The binder covers a surface of β-strands, loops and a short stretch of helix on a bacterial PemK/MazF family toxin from a type II toxin-antitoxin system. All structures and changes in binding described here are computed predictions, not measurements.

Target: MNRGEVWWAQLPGLKGRRPVLLLTRTAVIGYRTSVTVAPLTRTIREIRSHVRLGANDGVPKESAVNLDDLQTIAKKRLVRHVTTLSRSRMQQVDEAIRFALALPPFQKDAP

Starting nanobody: EVQLVESGGGVVQPGGSLRLSCAASGFTISDDNMYWYRQAAGIERELIASIAINGEIAYVKSVKGRFTISRDNSENTMYLQMNSLRAEDTGLYYCAKTDFNNWDYDPRNPKDMDYWGQGTLVTVSS

Co-folded model of the target and the binder:
Amino acid sequence: MNRGEVWWAQLPGLKGRRPVLLLTRTAVIGYRTSVTVAPLTRTIREIRSHVRLGANDGVPKESAVNLDDLQTIAKKRLVRHVTTLSRSRMQQVDEAIRFALALPPFQKDAP
Amino acid sequence: EVQLVESGGGVVQPGGSLRLSCAASGFTISDDNMYWYRQAAGIERELIASIAINGEIAYVKSVKGRFTISRDNSENTMYLQMNSLRAEDTGLYYCAKTDFNNWDYDPRNPKDMDYWGQGTLVTVSS
């Protein structure tokens, strides 16, 4: 289980399931009972806080990762692996997170 | 091909018990979320119970404490044990699931389910 993996998440109660993108840094996932995720939505919008995914990313339907809707869920709710996003896609996800949370842009040469 | 077949319905007196079965084929029953619905005459189908892929179980208020959902993975079958039956429990009982690759669904909306059994009739009468 690594950062950048898309998993099916079981929703609590009489709710269904939803694909989510795992965002917790890989080094700590093994130590935690909860992880941070962003849901995938089938509502495609031209929004800087969304990252569009398609068949080439390994998702069954065209969708978007919604970085405005970051959630902490129990790790046991991740019930089945769907795909692992490419490094290029995760760079887009990182930019979308920075936008969604009003964080400064990444500055590789900054101390 | 996904198929669901309910059985175990019948006529029972108030306070009685029935055990419904949902035999599954075309998929492994423990690999997906499974749901029980019921439909009284003149009413839309209503969700009554669920068992999730991770084994989590949930019930609506009207059946909680009286009904027990379970599954037997060796028989690929889901069950609904119904105790303390009441006249208002009379209706057609269905098992259902969505296509596994269909997400963004709400099981409280029966229109979001992709596969249904034929139903089994439960009649609670004196």

Residues are numbered sequentially along each chain, not by an antibody scheme. At the start, the binder's CDR1 loop makes polar contacts with target Gln10, Arg17 and Arg80. CDR2 lies across target Gln10, Gly13, Leu14, Arg77 and Val79, and CDR3 reaches from target Lys15 and Arg17 over Trp8 to Arg42 and Pro60. Each step modifies the working design, meaning the best so far.

A52N, within CDR2 of the binder, has a neutral influence on predicted binding. Asn52 rests against target Gln10 as alanine does. Binder Ile53 replaces Asn54 in packing against that glutamine, and binder Tyr105 loses its hydrogen bond to target Arg17. The starting sequence remains the working design.

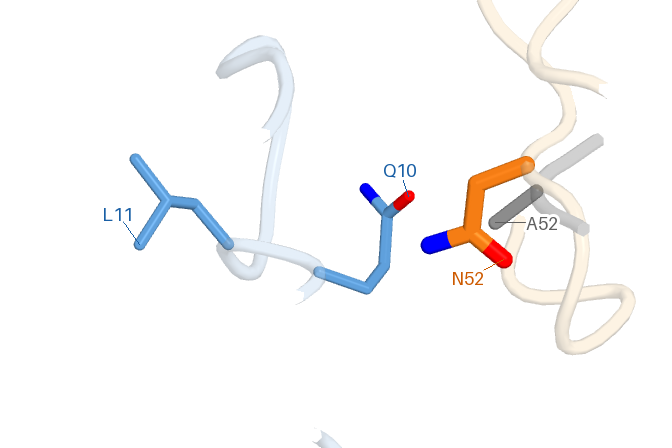
A52N beside target Gln10 and Leu11, with the old side chain gray, the new one orange and target residues blue. Only one of the repeated predictions is pictured each time, with dashes for its possible hydrogen bonds; the text follows the consensus of the predictions, so the two can differ.

Under N54L, modelled binding is essentially unaffected. The CDR2 leucine keeps the asparagine's contacts with target Gln10 and Val79 and also reaches Arg77, while binder Ile53 gains contact with Gln10. The added packing brings no clear benefit here, and Asn54 stays.

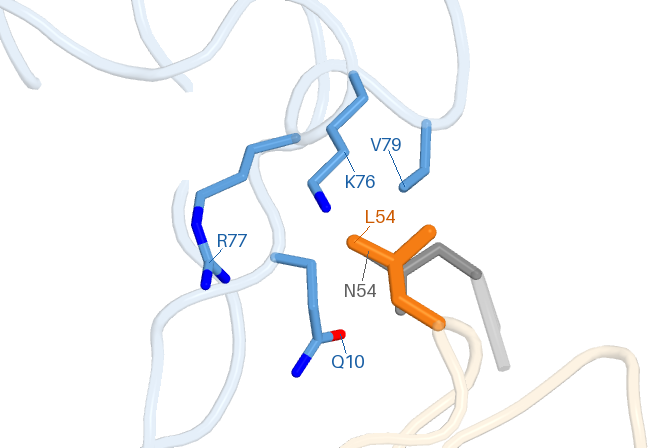
N54L among target Gln10, Lys76, Arg77 and Val79.

The predicted affinity of the Y59W variant, set against the working design, comes out about even. Either aromatic ring at this CDR2 position only grazes target Leu14, so the larger one appears to find nothing more to cover. Tyr59 stays.

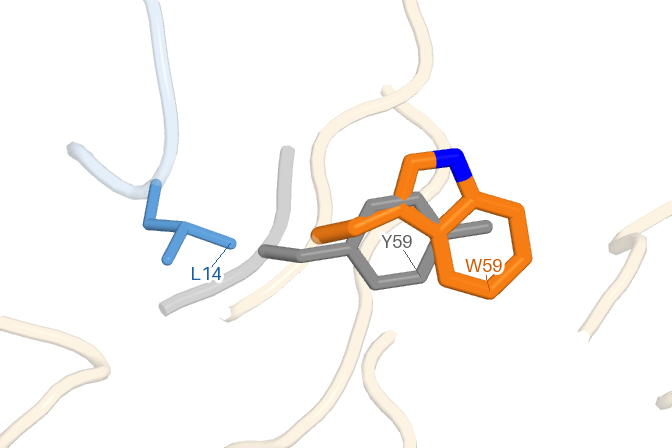
Y59W near target Leu14.

D31G is evaluated for its effect on binding, and the computed call is neutral. In CDR1, the backbone of Asp31 hydrogen-bonds to target Arg80, whereas glycine makes no lasting contact. That bond seems dispensable, but the substitution is not adopted.

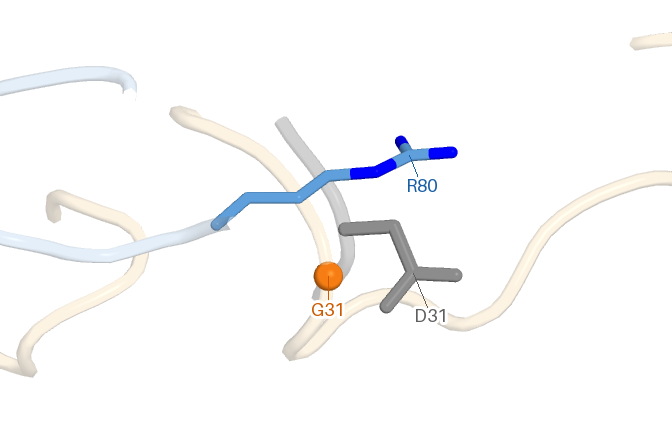
D31G near target Arg80.

N101D, W103F and D112S, together within CDR3, are predicted to favor binding. Phe103 keeps the tryptophan's contacts with target Trp8, Pro19, Arg42 and Ser63, and trades Pro60 for Leu40, Thr41 and Lys61. Binder Asp104 gains hydrogen bonds to target Thr41 and the Arg42 backbone, although binder Tyr105 loses its bond to Arg17. Asp101 only brushes target Pro60, which the asparagine packs against, and position 112 stays clear of the target. The smaller ring may let the loop settle differently, but no substitution is tested alone. All three enter the working design.

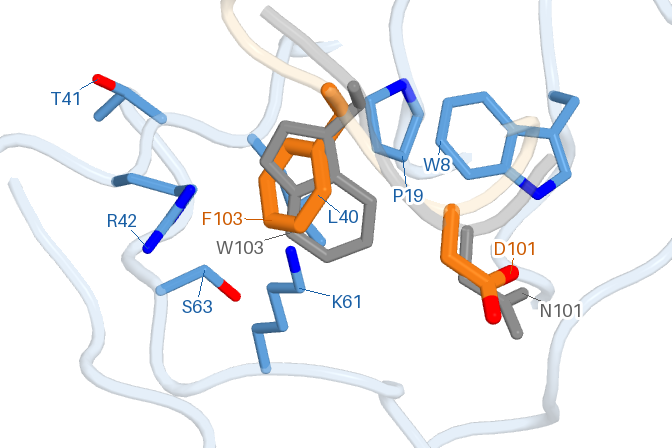
W103F and N101D with target Trp8, Pro19, Leu40, Thr41, Arg42, Lys61 and Ser63.

Under N33D with N54L, predicted binding is better. In CDR1, position 33 exchanges a hydrogen bond to target Gln10 for a salt bridge with Arg17. Where Asn54 now packs only against target Gln10, Leu54 adds Val79 and a backbone hydrogen bond to Gln10. The backbone bond of binder Phe100 moves from target Arg17 to Trp8, and binder Thr98 gains one to Arg17. Since N54L alone is neutral in the starting sequence, the new charge pair is a plausible contributor, though the background has also changed. Both are kept.

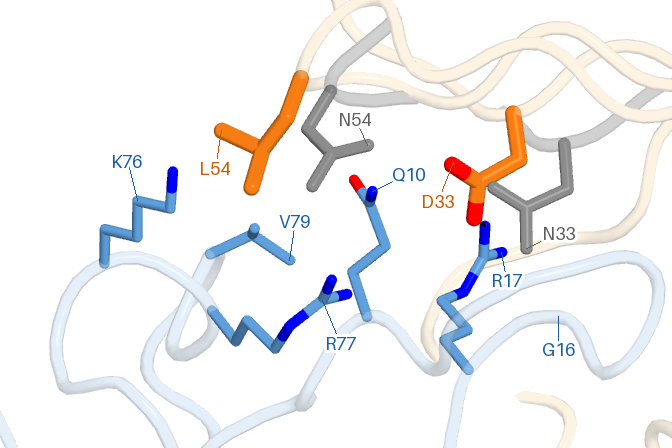
N54L and N33D with target Gln10, Arg17, Arg77 and Val79.

The variant carrying Y59L and F103I comes out behind the working design in predicted affinity. Leu59 skims target Leu14 just as tyrosine does. Ile103 holds on to target Trp8, Pro19 and Arg42 but loses Val59 and Pro60, which the phenylalanine now reaches. A branched side chain probably fills this patch less well than a ring, although the step does not separate the substitutions. Neither is kept.

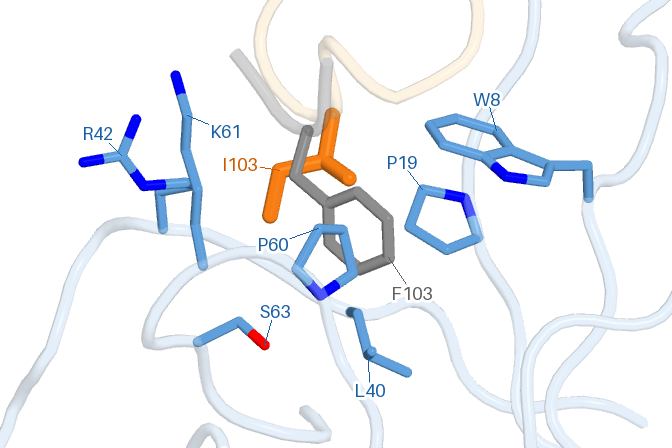
F103I against target Trp8, Pro19, Arg42 and Pro60.

Y59R, T98E and N102D are evaluated together, and the predicted effect is unfavorable. Arg59 loses the faint touch on target Leu14. In CDR3, Glu98 replaces a backbone hydrogen bond to target Arg17 with a salt bridge, and Asp102 pairs with target Arg42 where the asparagine only grazes Trp8. However, binder Asp104 switches from target Arg42 to Arg18, and binder Phe100 loses its backbone bond to Trp8. The new acids may displace existing interactions more than they add to them. All three are dropped.

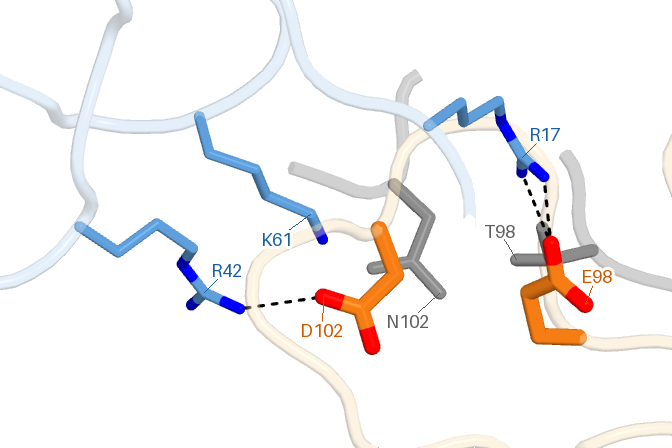
N102D and T98E with target Arg17, Arg42 and Lys61.

T98G, within CDR3, favors binding in the model. Glycine makes the same backbone hydrogen bond to target Arg17 as threonine, and binder Asp101 loses packing against target Pro60, so the contacts do not explain the gain. Glycine's backbone freedom may ease the loop's conformation. Gly98 joins the working design.

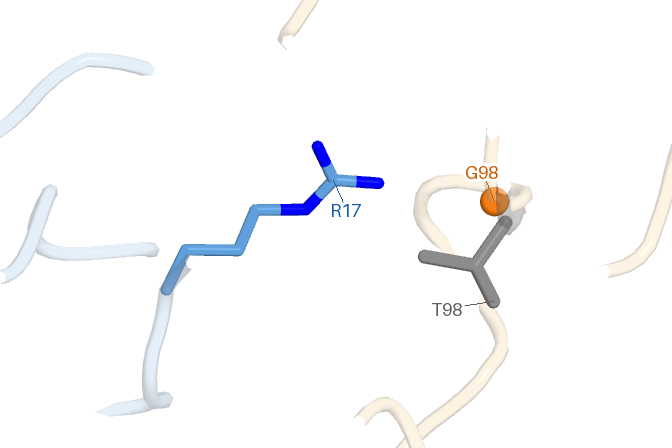
T98G beside target Arg17.

Under the reversion L54N, binding is expected to be worse. Leucine at this stage lies against target Gln10, Lys76, Arg77 and Val79, while asparagine offers only a hydrogen bond to Gln10. Valine and the aliphatic stems of lysine and arginine likely suit a nonpolar partner, a preference that is not apparent in the starting sequence. Leu54 stays.

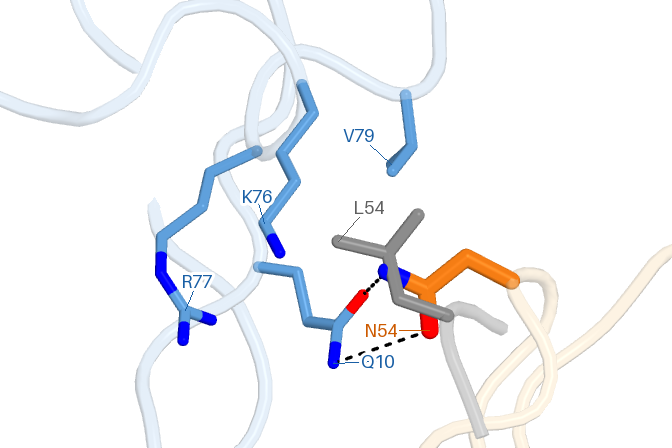
L54N among target Gln10, Lys76, Arg77 and Val79.

The predicted affinity of A52N, now set against the current working design, comes out ahead. Either residue packs against target Gln10, but that glutamine changes hydrogen-bond partners, gaining binder Asp33 and releasing Glu56 and the Leu54 backbone. Asp33 is absent from the starting sequence, which may be why the same substitution is neutral there. Asn52 is carried forward.

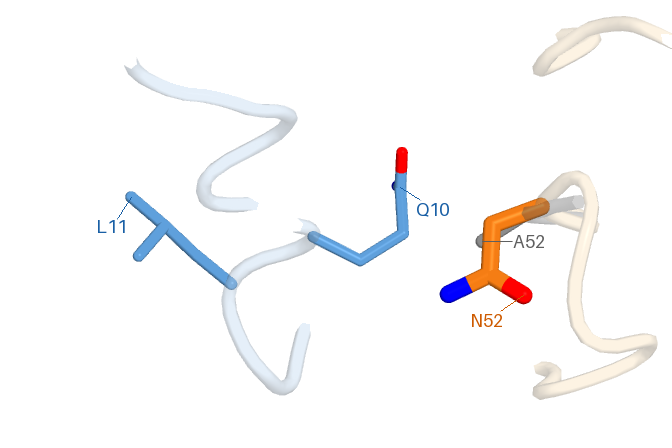
A52N beside target Gln10 and Leu11.

F100Y is evaluated for its effect on binding, and the prediction is neutral. Both CDR3 rings sit against target Trp8, Arg17 and Arg80, with the same backbone hydrogen bond to Trp8. The hydroxyl adds no contact, and Phe100 stays.

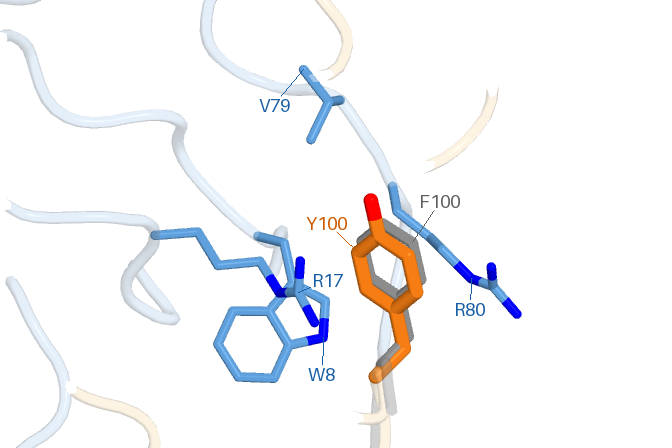
F100Y with target Trp8, Arg17, Val79 and Arg80.

Y105R, within CDR3, is predicted to disfavor binding. Tyrosine lies along target Gly16 and Arg17. The new arginine makes a backbone hydrogen bond to target Arg18 but brings its positive charge close to Arg17. Binder Gly98 and Asp99 lose their backbone bonds to Arg17, as does Phe100 to target Trp8, suggesting that repulsion unsettles the loop. Tyr105 stays.

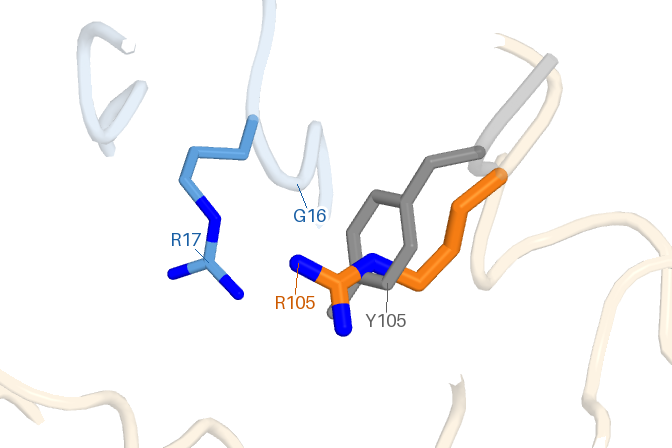
Y105R beside target Gly16 and Arg17.

Under L54E, computed binding is far worse. Glutamate gives up the leucine's packing with target Gln10, Arg77 and Val79, keeping only a glancing touch on Gln10, and binder Ile53 also comes off Val79. No salt bridge forms despite the basic neighbors. As with asparagine, lost nonpolar contact is the likely cause, perhaps compounded by the cost of burying a charge. Leu54 is retained.

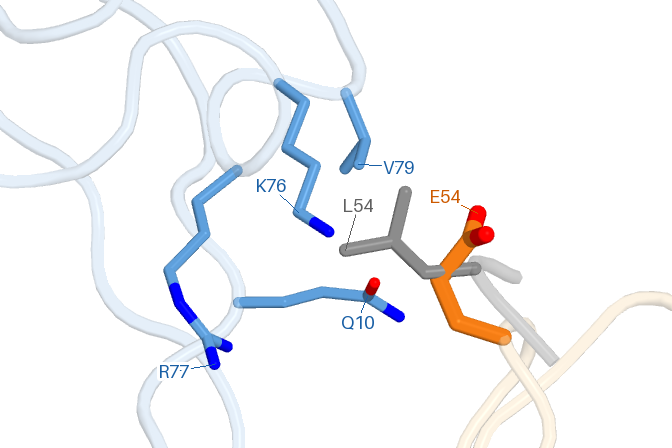
L54E among target Gln10, Lys76, Arg77 and Val79.

The variant with D101I and D104Q comes out behind the working design in modelled affinity. Position 101 stays at the fringe of target Pro60 either way. Asp104 forms salt bridges with target Arg42 and Lys61, whereas glutamine merely leans on Arg42, and the backbone bonds from binder Gly98 and Asp99 to target Arg17 disappear. Losing the charge at 104 is the likelier cause, though it is not isolated. Both are set aside.

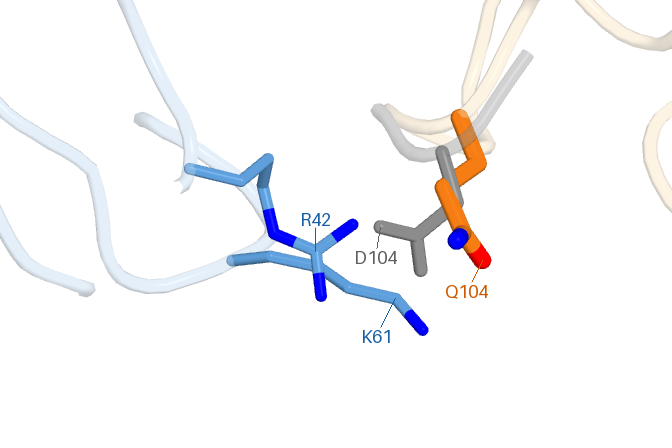
D104Q with target Arg42 and Lys61.

N52A, G98V and D106N are evaluated together, and the computed call is strongly unfavorable. Ala52 still meets target Gln10, but the glutamine's hydrogen bonding returns from binder Asp33 to Leu54 and Glu56. Val98 hardly reaches target Arg17, and the backbone bonds to it from binder positions 98 and 99 are lost. Position 106 in CDR3 makes no persistent contact before or after. Changing two positions that each gave a gain probably accounts for the drop, in unknown shares. None is kept.

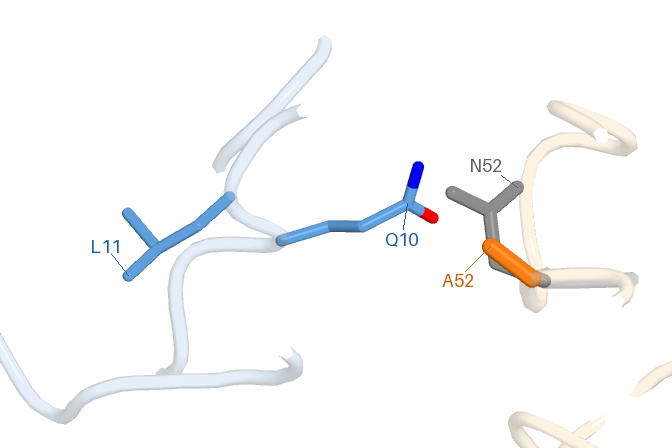
N52A beside target Gln10 and Leu11.

The best design overall carries N33D, A52N, N54L, T98G, N101D, W103F and D112S. It is predicted to bind far better than the start, with moderate confidence in the modelled interface.

Final sequence: EVQLVESGGGVVQPGGSLRLSCAASGFTISDDDMYWYRQAAGIERELIASINILGEIAYVKSVKGRFTISRDNSENTMYLQMNSLRAEDTGLYYCAKGDFDNFDYDPRNPKSMDYWGQGTLVTVSS

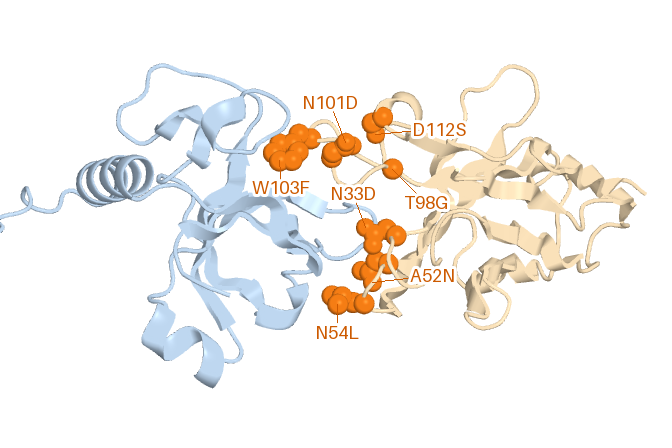
The final complex, with the target pale blue, the binder pale orange and side chains that differ from the start as orange spheres.

The predictions favor a binder organized around target Arg17, with acids at binder positions 32 and 33, backbone hydrogen bonds from Gly98 and Asp99, and aromatic rings at 100 (phenylalanine or tyrosine) and 105. They favor phenylalanine at 103 over target Trp8 and Pro19, and an acid at 104 facing target Arg42 and Lys61, though the evidence at 33, 103 and 104 comes from combined substitutions and position 32 is never varied. In CDR2, once the other changes are present, they favor asparagine at 52 beside target Gln10 and a nonpolar leucine at 54 against target Arg77 and Val79. They argue against a positive charge at 105, a polar or acidic residue at 54 and, less certainly, larger side chains at 98. Although this surface is rich in basic residues, an added acid appears to help only where it finds a partner without displacing packing or an existing salt bridge.